# Molecular recognition between a minibinder and a Bacteroidota nucleotidyltransferase

A proline in a loop of the target, a nucleotidyltransferase from Bacteroidota, marked the meeting point of two helices and a loop of a 65-residue minibinder. The site also offered valines and tyrosines, along with charged and polar side chains. All structures and effects on binding described here were computed, and none was measured.

Target sequence: MAAYNTLTSPITECVILAGGLGTRLRSVVADVPKCMAPVHNKPFLAYIIAYLESYGIERFIFSLGYRHEVITQYLTMHFPRLNAELVVEEEPLGTGGAIKLCCEKTAGNNVIVANGDTLFKADIHVLAKIHLQHRADCTLTLKPMHNFDRYGVVELKEDDTVKSFKEKQFYKEGLINGGLYALNVQSFLNEDLPQKFSFEKDYLEALYHKRTMIGILQDAYFIDIGIPEDYERAQRELSI

Starting binder: MKAEDMTDKELGLLLAKLNFAYMENGPPPRSEEEWERDMLEFAQKNFPEELELAAEKLGVEIEKR

This is the structural model for those sequences.
Amino acid sequence: MAAYNTLTSPITECVILAGGLGTRLRSVVADVPKCMAPVHNKPFLAYIIAYLESYGIERFIFSLGYRHEVITQYLTMHFPRLNAELVVEEEPLGTGGAIKLCCEKTAGNNVIVANGDTLFKADIHVLAKIHLQHRADCTLTLKPMHNFDRYGVVELKEDDTVKSFKEKQFYKEGLINGGLYALNVQSFLNEDLPQKFSFEKDYLEALYHKRTMIGILQDAYFIDIGIPEDYERAQRELSI
Amino acid sequence: MKAEDMTDKELGLLLAKLNFAYMENGPPPRSEEEWERDMLEFAQKNFPEELELAAEKLGVEIEKR
Repeated sequence: MAAYNTLTSPITECVILAGGLGTRLRSVVADVPKCMAPVHNKPFLAYIIAYLESYGIERFIFSLGYRHEVITQYLTMHFPRLNAELVVEEEPLGTGGAIKLCCEKTAGNNVIVANGDTLFKADIHVLAKIHLQHRADCTLTLKPMHNFDRYGVVELKEDDTVKSFKEKQFYKEGLINGGLYALNVQSFLNEDLPQKFSFEKDYLEALYHKRTMIGILQDAYFIDIGIPEDYERAQRELSI
Repeated sequence: MKAEDMTDKELGLLLAKLNFAYMENGPPPRSEEEWERDMLEFAQKNFPEELELAAEKLGVEIEKR
């Protein structure tokens, strides 16, 4: 007897951090959210949504900020059937504040968290499975990289819990935080954290030794459109 | 409509119109430094009144080509 299909994720909600603007001066036409940067004939955000849908994400909670109308209009026009919750920040809350606000809108006990500026095509089924099996507070998807200087390194213990976060410098090799997480919603909401904070600094790096934070290694496709070379590479590599 | 009478929401929708038209009908994007130029050139050719209105609202001068 063949096994029943288990391709759907046990976690079906995702928070997408889509409020970011780059640090560049913006021209008239580029005064839009970074995740709306064009890749072929679609905004980068469209590729992120397609990836998440391919892993069984059924409800999307968008953290929105500056020029959110552009994203809202795009979703209305091109994803009219998408089950989307739009959470608009009146002022920047940091990545942690944004996730916290979005987590108040989730229905499930766990949520996937993804950045709108990166596409990391890790296996979300594996991420969700490991997260739930370990009853983790947060599970980080880590990308193995070589010869880099733009990222810090995450080190794991033998049981795959986080051992340390190392600062950005040159590394011949290491595991970087890919910005794709599974998160226990109630665990996170119960943290004594302010309204404005960094998820990376004030949650992950500050609390990993007091929480169950698991890292999973996934050597998968990774693009950060904030990096000019990556943006050009995306034009060559992502499907029309 | 005058730029001074346009709301921030109306400006966002105007920017959406320009961006989506570029993605649908414009040339393929290039480098990060050049896609803004490509989008601006497309808008100057195809949506000059909309572009001028958005630029006036934002207080930005547009180089003529």

Each trial mutated the best design so far, called the parent, and was compared with it.

## Trial 1: D to Y at position 8

The predicted result of D to Y at position 8 was far poorer binding. In the parent, this first-helix aspartate only grazed target R67 and E69. The variant could not be placed reliably on the target, and such light original contacts did not explain so large a loss.

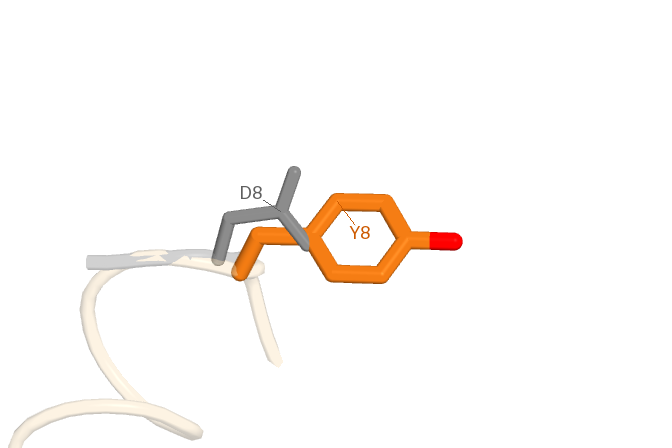
D to Y at binder position 8, with the old side chain gray and the new one orange; target residues, blue in close-ups, were too distant to draw. Dashes in these pictures mark polar contacts in a single prediction; a bond that most other predictions lack is treated as absent in the text.

## Trial 2: A to D at position 16 and S to P at position 31

The variant with A to D at position 16 and S to P at position 31 lost much of its predicted affinity. Binder A16 had rested against target V70 and Q73, and loop residue S31 against target E232. No dependable binding geometry emerged. Burying a charge beside valine or stiffening the loop could have been responsible.

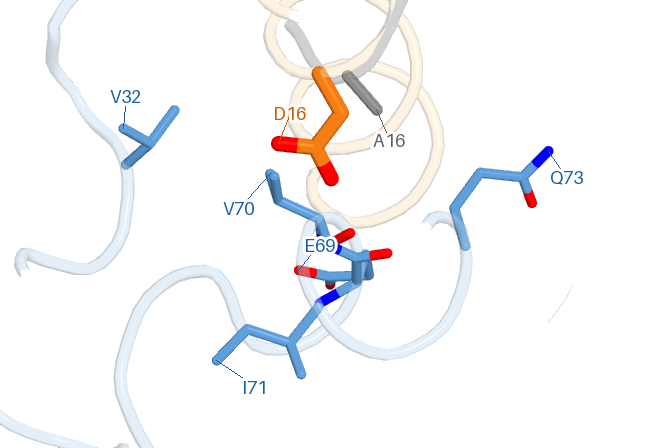
A to D at binder position 16, overlaid on the parent's pose near target E69, V70 and Q73.

## Trial 3: N to L at position 19

After N to L at position 19, modelled binding was better than the parent's. The first-helix asparagine had hydrogen-bonded to the backbone of target V29, whereas leucine lightly touched target V32, M36 and V70. Among other shifts, binder D8 gained a backbone hydrogen bond with target R67. A hydrocarbon side chain probably suited these nonpolar neighbors well enough to outweigh the lost bond. The mutation was carried forward.

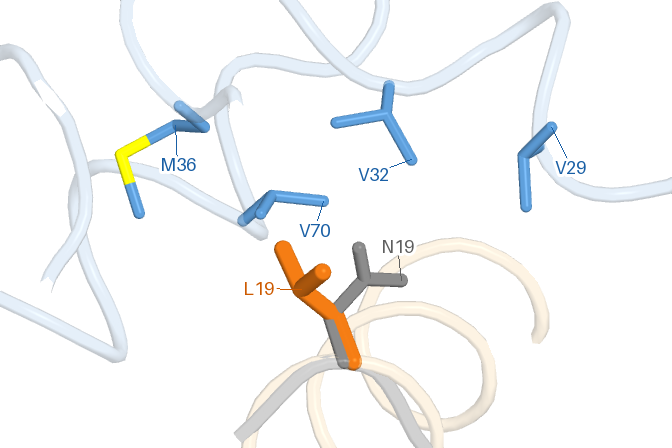
N to L at binder position 19, with target V29, V32, M36 and V70.

## Trial 4: R to Y at position 30 and E to Q at position 36

The prediction was that R to Y at position 30 with E to Q at position 36 greatly weakened binding. Binder loop residue R30 had skimmed target Y231, E232 and Q235, while E36, in the binder's second helix, lay against target V29. The variant had no convincing placement, leaving the cause unresolved.

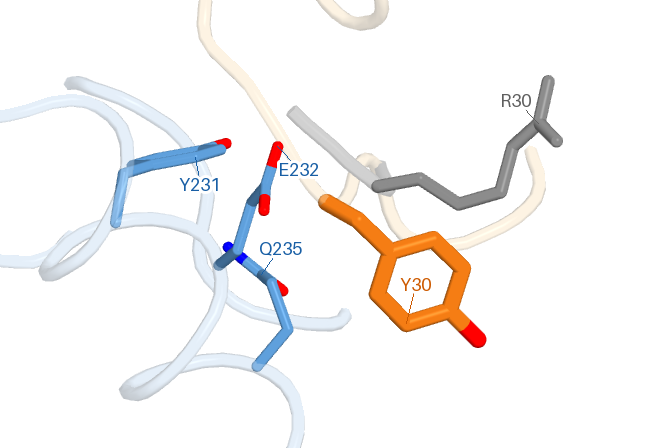
R to Y at binder position 30, overlaid on the parent's pose near target Y231, E232 and Q235.

## Trial 5: L to I at position 40

For L to I at position 40, the computed result was essentially unaffected binding. Both isomers met target V28 from the second helix, suggesting that either branching pattern fitted. The binder's loop lost contacts with target H40 and E232, and the parent was retained.

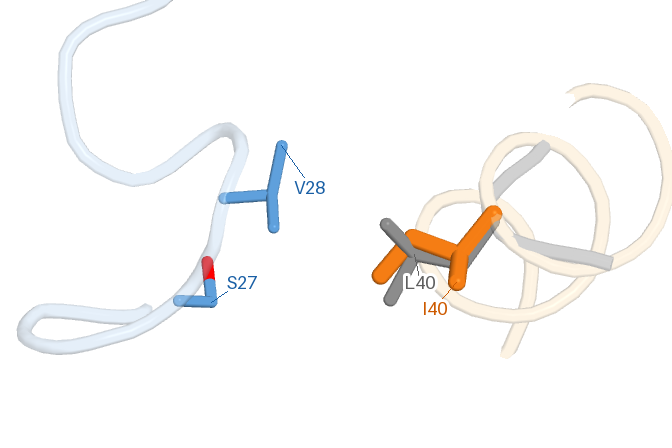
L to I at binder position 40, with target S27 and V28.

## Trial 6: K to L at position 9 and L to V at position 15

The variant with K to L at position 9 and L to V at position 15 lost predicted affinity. In the binder's first helix, L9 sat more snugly against target E69 than lysine had. However, binder L15 had leaned on target V28 and R67, whereas valine only brushed target V28, V29, V32 and V70. Its shorter reach may have mattered, although neither mutation was tested alone.

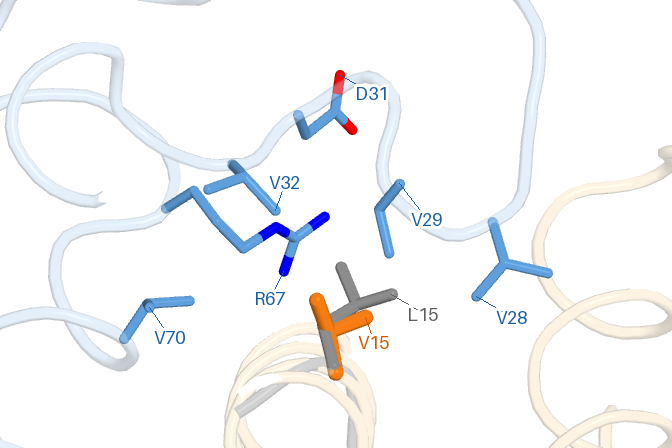
L to V at binder position 15, with target V28, V29, V32, R67 and V70.

## Trial 7: D to N at position 8 and E to M at position 36

After D to N at position 8 and E to M at position 36, modelled binding was far worse than the parent's. Binder D8 had made the backbone hydrogen bond with target R67, and binder E36 had contacted target V29. No reliable complex was obtained. Removing negative charge near the target's arginines was a possible cause, but the two effects could not be separated.

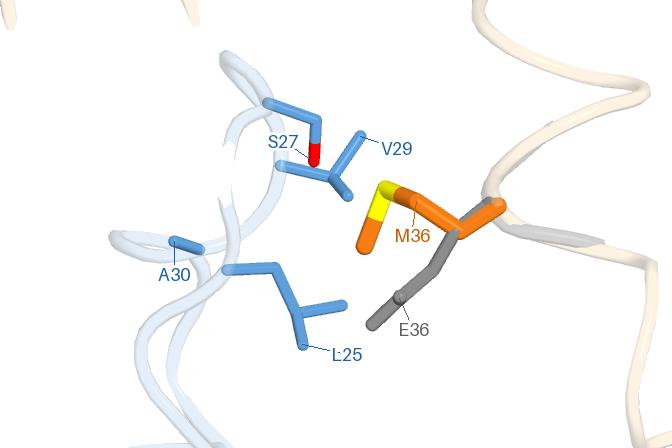
E to M at binder position 36, overlaid on the parent's pose near target L25, S27, V29 and A30.

## Trial 8: S to T at position 31 and W to F at position 35

Together, S to T at position 31 and W to F at position 35 were predicted to strengthen binding. Threonine preserved the loop's contact with target E232. In the second helix, phenylalanine kept tryptophan's contacts with target V29, A37 and P38 but not Y231. Contact with target H40 passed from binder P29 to P28. The smaller ring may have fitted more easily, or threonine may have adjusted the loop. Both mutations were carried forward.

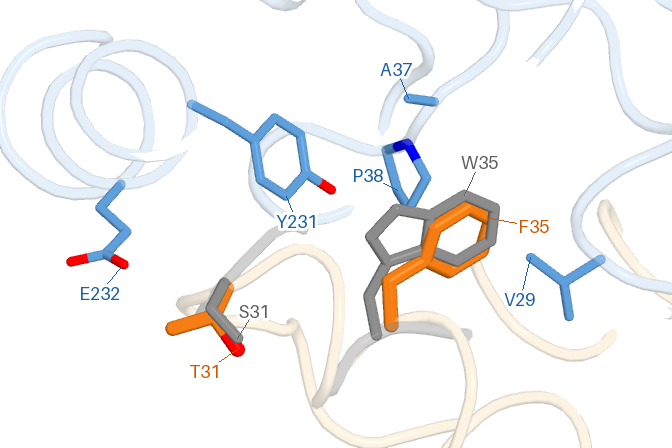
S to T at binder position 31 and W to F at position 35, with target V29, A37, P38, Y231 and E232.

## Trial 9: F to M at position 35 and A to P at position 55

The computed result of F to M at position 35 with A to P at position 55 was poorer binding. Methionine reached target V29 and P38 but missed A37. In the third helix, proline gave up alanine's faint contact with target V28, and binder L51 also left that valine. Losing the ring or distorting the helix could have outweighed gains elsewhere, including a salt bridge from binder D8 to target R67.

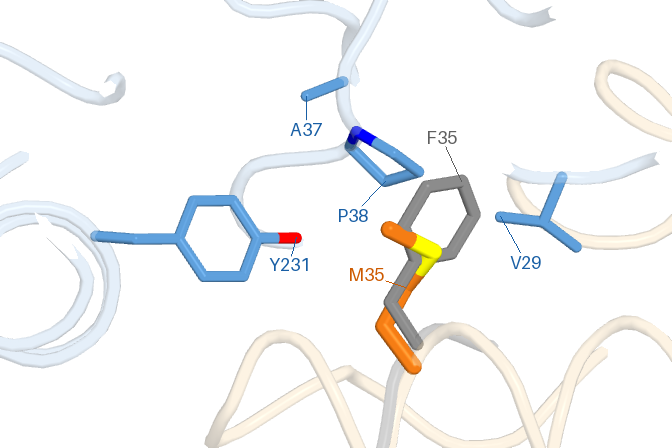
F to M at binder position 35, with target V29, A37, P38 and Y231.

## Trial 10: F to N at position 20 and M to K at position 23

The variant with F to N at position 20 and M to K at position 23 suffered a large loss of predicted affinity. In the binder's first helix, F20 had covered target V70, Q73, Y74 and M77, and M23 had covered target P38, K42, P43 and Y74. The variant found no trustworthy orientation. Polar replacements probably matched this largely nonpolar surface badly, and target K42 may have repelled the lysine.

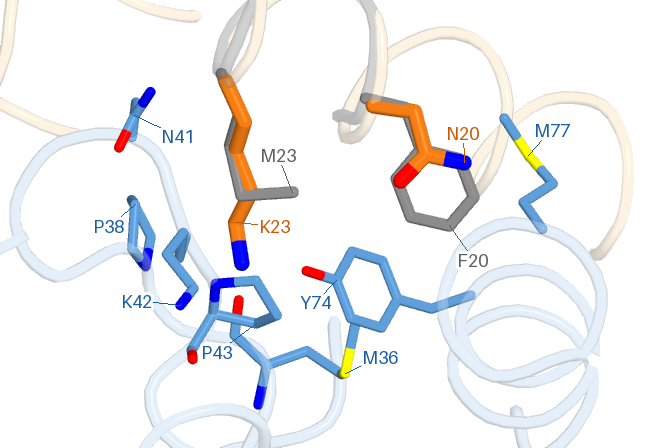
F to N at binder position 20 and M to K at position 23, overlaid on the parent's pose near target P38, K42, P43, Y74 and M77.

## Trial 11: D to E at position 8

After D to E at position 8, expected binding was on par with the parent's. The longer acid formed a salt bridge with target R67 in place of the backbone hydrogen bond. Lost second-helix contacts with target V29 and A37 may have offset any benefit, and aspartate was retained.

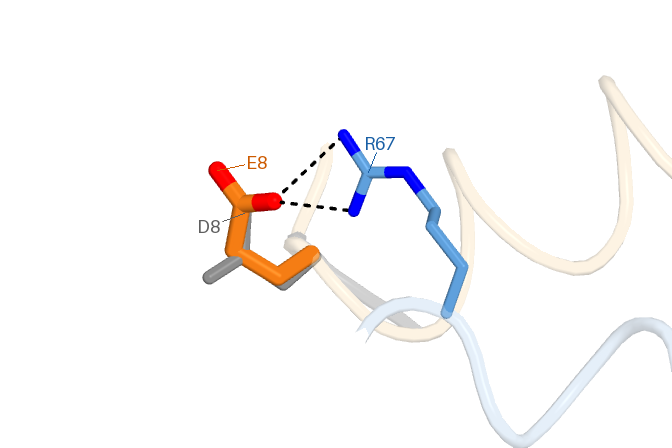
D to E at binder position 8, with target R67.

## Trial 12: L to F at position 19

The prediction was that L to F at position 19 weakened binding. Phenylalanine pressed against target V32, M36 and V70, which leucine had only grazed. Although neighboring contacts grew, binder D8 and L11 lost target R67, and binder A16 lost target Q73. The larger ring may have levered part of the first helix away.

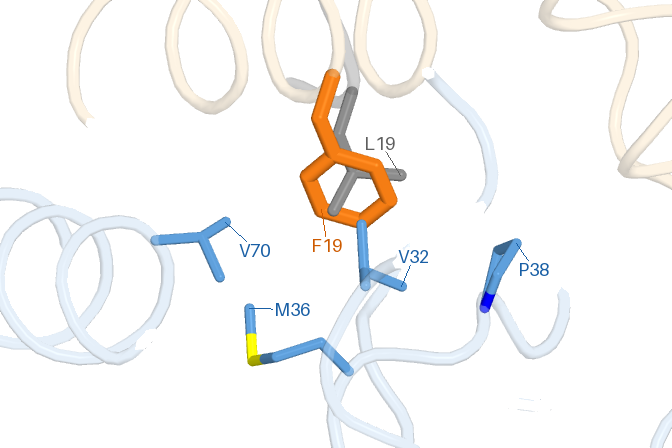
L to F at binder position 19, with target V32, M36, P38 and V70.

## Trial 13: F to I at position 20

For F to I at position 20, the computed result was little change in binding. Isoleucine held target Q73, Y74 and M77 but not V70, while binder E24 gained a hydrogen bond to target H78. An aromatic ring thus seemed dispensable here, although the parent was kept.

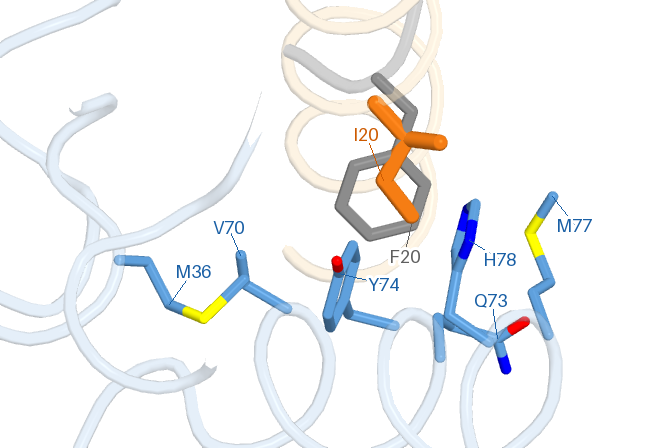
F to I at binder position 20, with target V70, Q73, Y74, M77 and H78.

## Trial 14: L to S at position 19

The variant with L to S at position 19 fell sharply in predicted affinity. Of leucine's target neighbors, serine brushed only V32, and contacts elsewhere with target R67, Q73 and V29 were lost. A small hydroxyl-bearing side chain probably left this hydrophobic space underfilled, consistent with leucine's earlier advantage over polar asparagine.

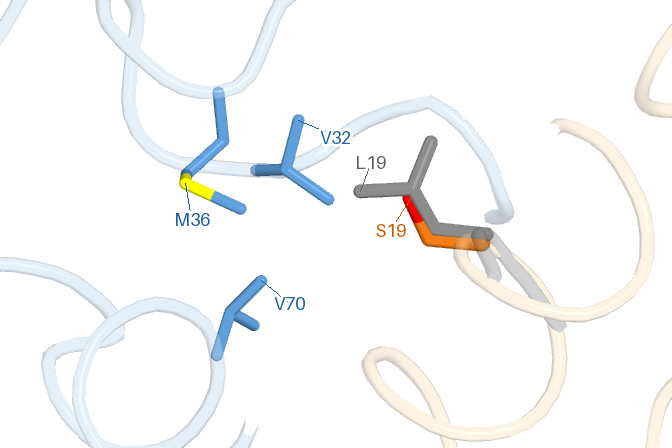
L to S at binder position 19, with target V32, M36 and V70.

## Trial 15: F to Q at position 35

After F to Q at position 35, modelled binding was worse than the parent's. Glutamine stayed against target P38 and hydrogen-bonded to target Y231, but abandoned target V29 and A37. The first helix gained contacts with target V32 and P38 while losing others with R67 and Q73. The new bond apparently could not replace the ring's nonpolar coverage.

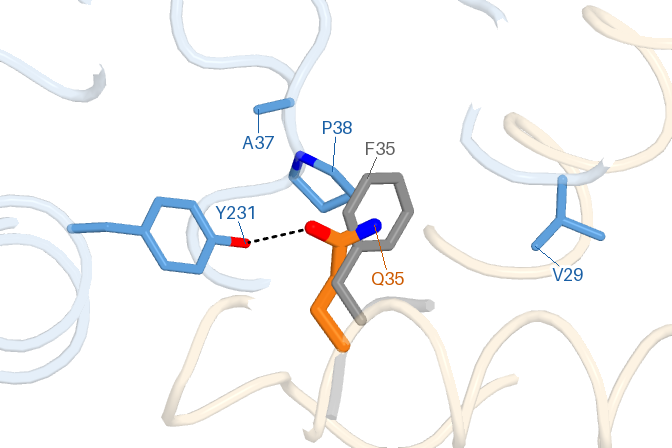
F to Q at binder position 35, with target V29, A37, P38 and Y231.

## Trial 16: L to E at position 58

The mutation L to E at position 58 was predicted to leave binding about the same. The third-helix leucine had rested on target V28 and D31. Glutamate formed a salt bridge with target R67 but approached the like charge of target D31, so attraction and repulsion may have cancelled. The mutation was not adopted.

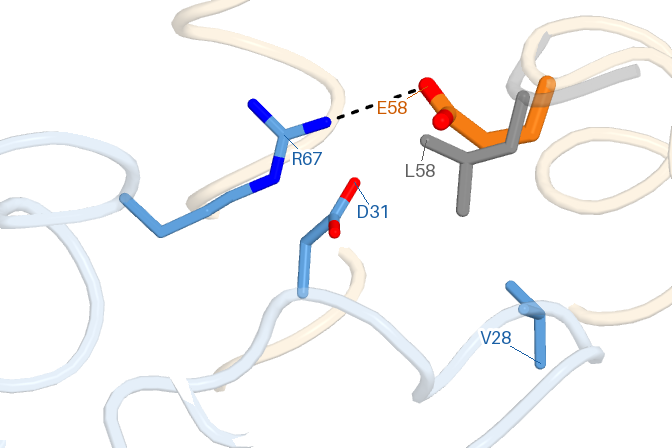
L to E at binder position 58, with target V28, D31 and R67.

## Trial 17: E to R at position 32 and L to N at position 40

For E to R at position 32 with L to N at position 40, the computed result was roughly unaffected binding. In the second helix, arginine kept glutamate's contact with target Y231 and added a hydrogen bond to the backbone of target I225. Asparagine met target V29 more loosely than leucine had, and binder F35 lost target V29 and A37. Gains and losses perhaps balanced, and the parent stood.

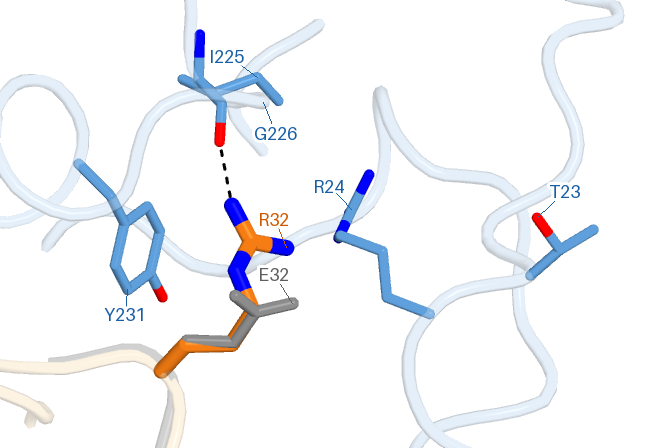
E to R at binder position 32, with target R24, I225 and Y231.

## The final design and what the target wanted

The best design came from trial 8 and combined N to L at position 19, S to T at position 31 and W to F at position 35. Its predicted binding was far better than the starting binder's, and its interface was modelled with confidence.

Final binder: MKAEDMTDKELGLLLAKLLFAYMENGPPPRTEEEFERDMLEFAQKNFPEELELAAEKLGVEIEKR

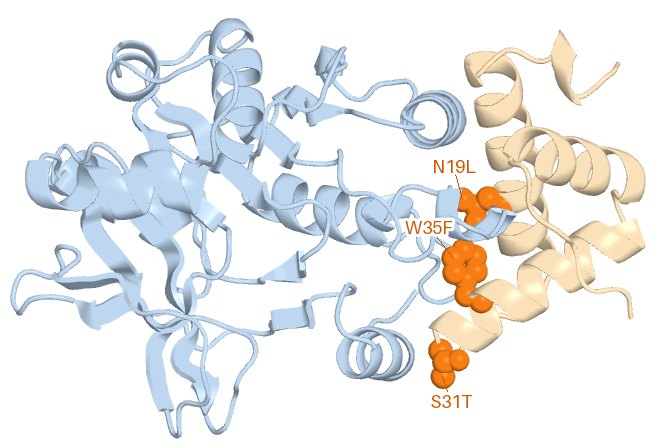
The whole final complex, with the target pale blue, the binder pale orange and side chains that differ from the start as orange spheres.

The predictions favored a hydrophobic interface of well-sized side chains. Binder A16, F20 and M23 covered the target surface from V70 and Y74 to P38. Binder F35, M39 and L40 gathered around target V29, and binder L51 and L58 met target V28. Position 19 did best with medium-sized, nonpolar leucine. Position 35 did best with phenylalanine, though its gain over tryptophan came together with threonine at 31. Isoleucine was tolerated at 20 and 40, and either acid served at position 8, beside target R67.

The predictions disfavored polar residues or a bulky ring at 19, glutamine at 35 and tyrosine at 8. Paired mutations also cautioned, less conclusively, against polar or charged residues at 16, 20 and 23, a shorter side chain at 15, proline at 31 or 55, and loss of the acid at 36. New salt bridges and hydrogen bonds brought no predicted gain when nonpolar contacts were lost alongside them.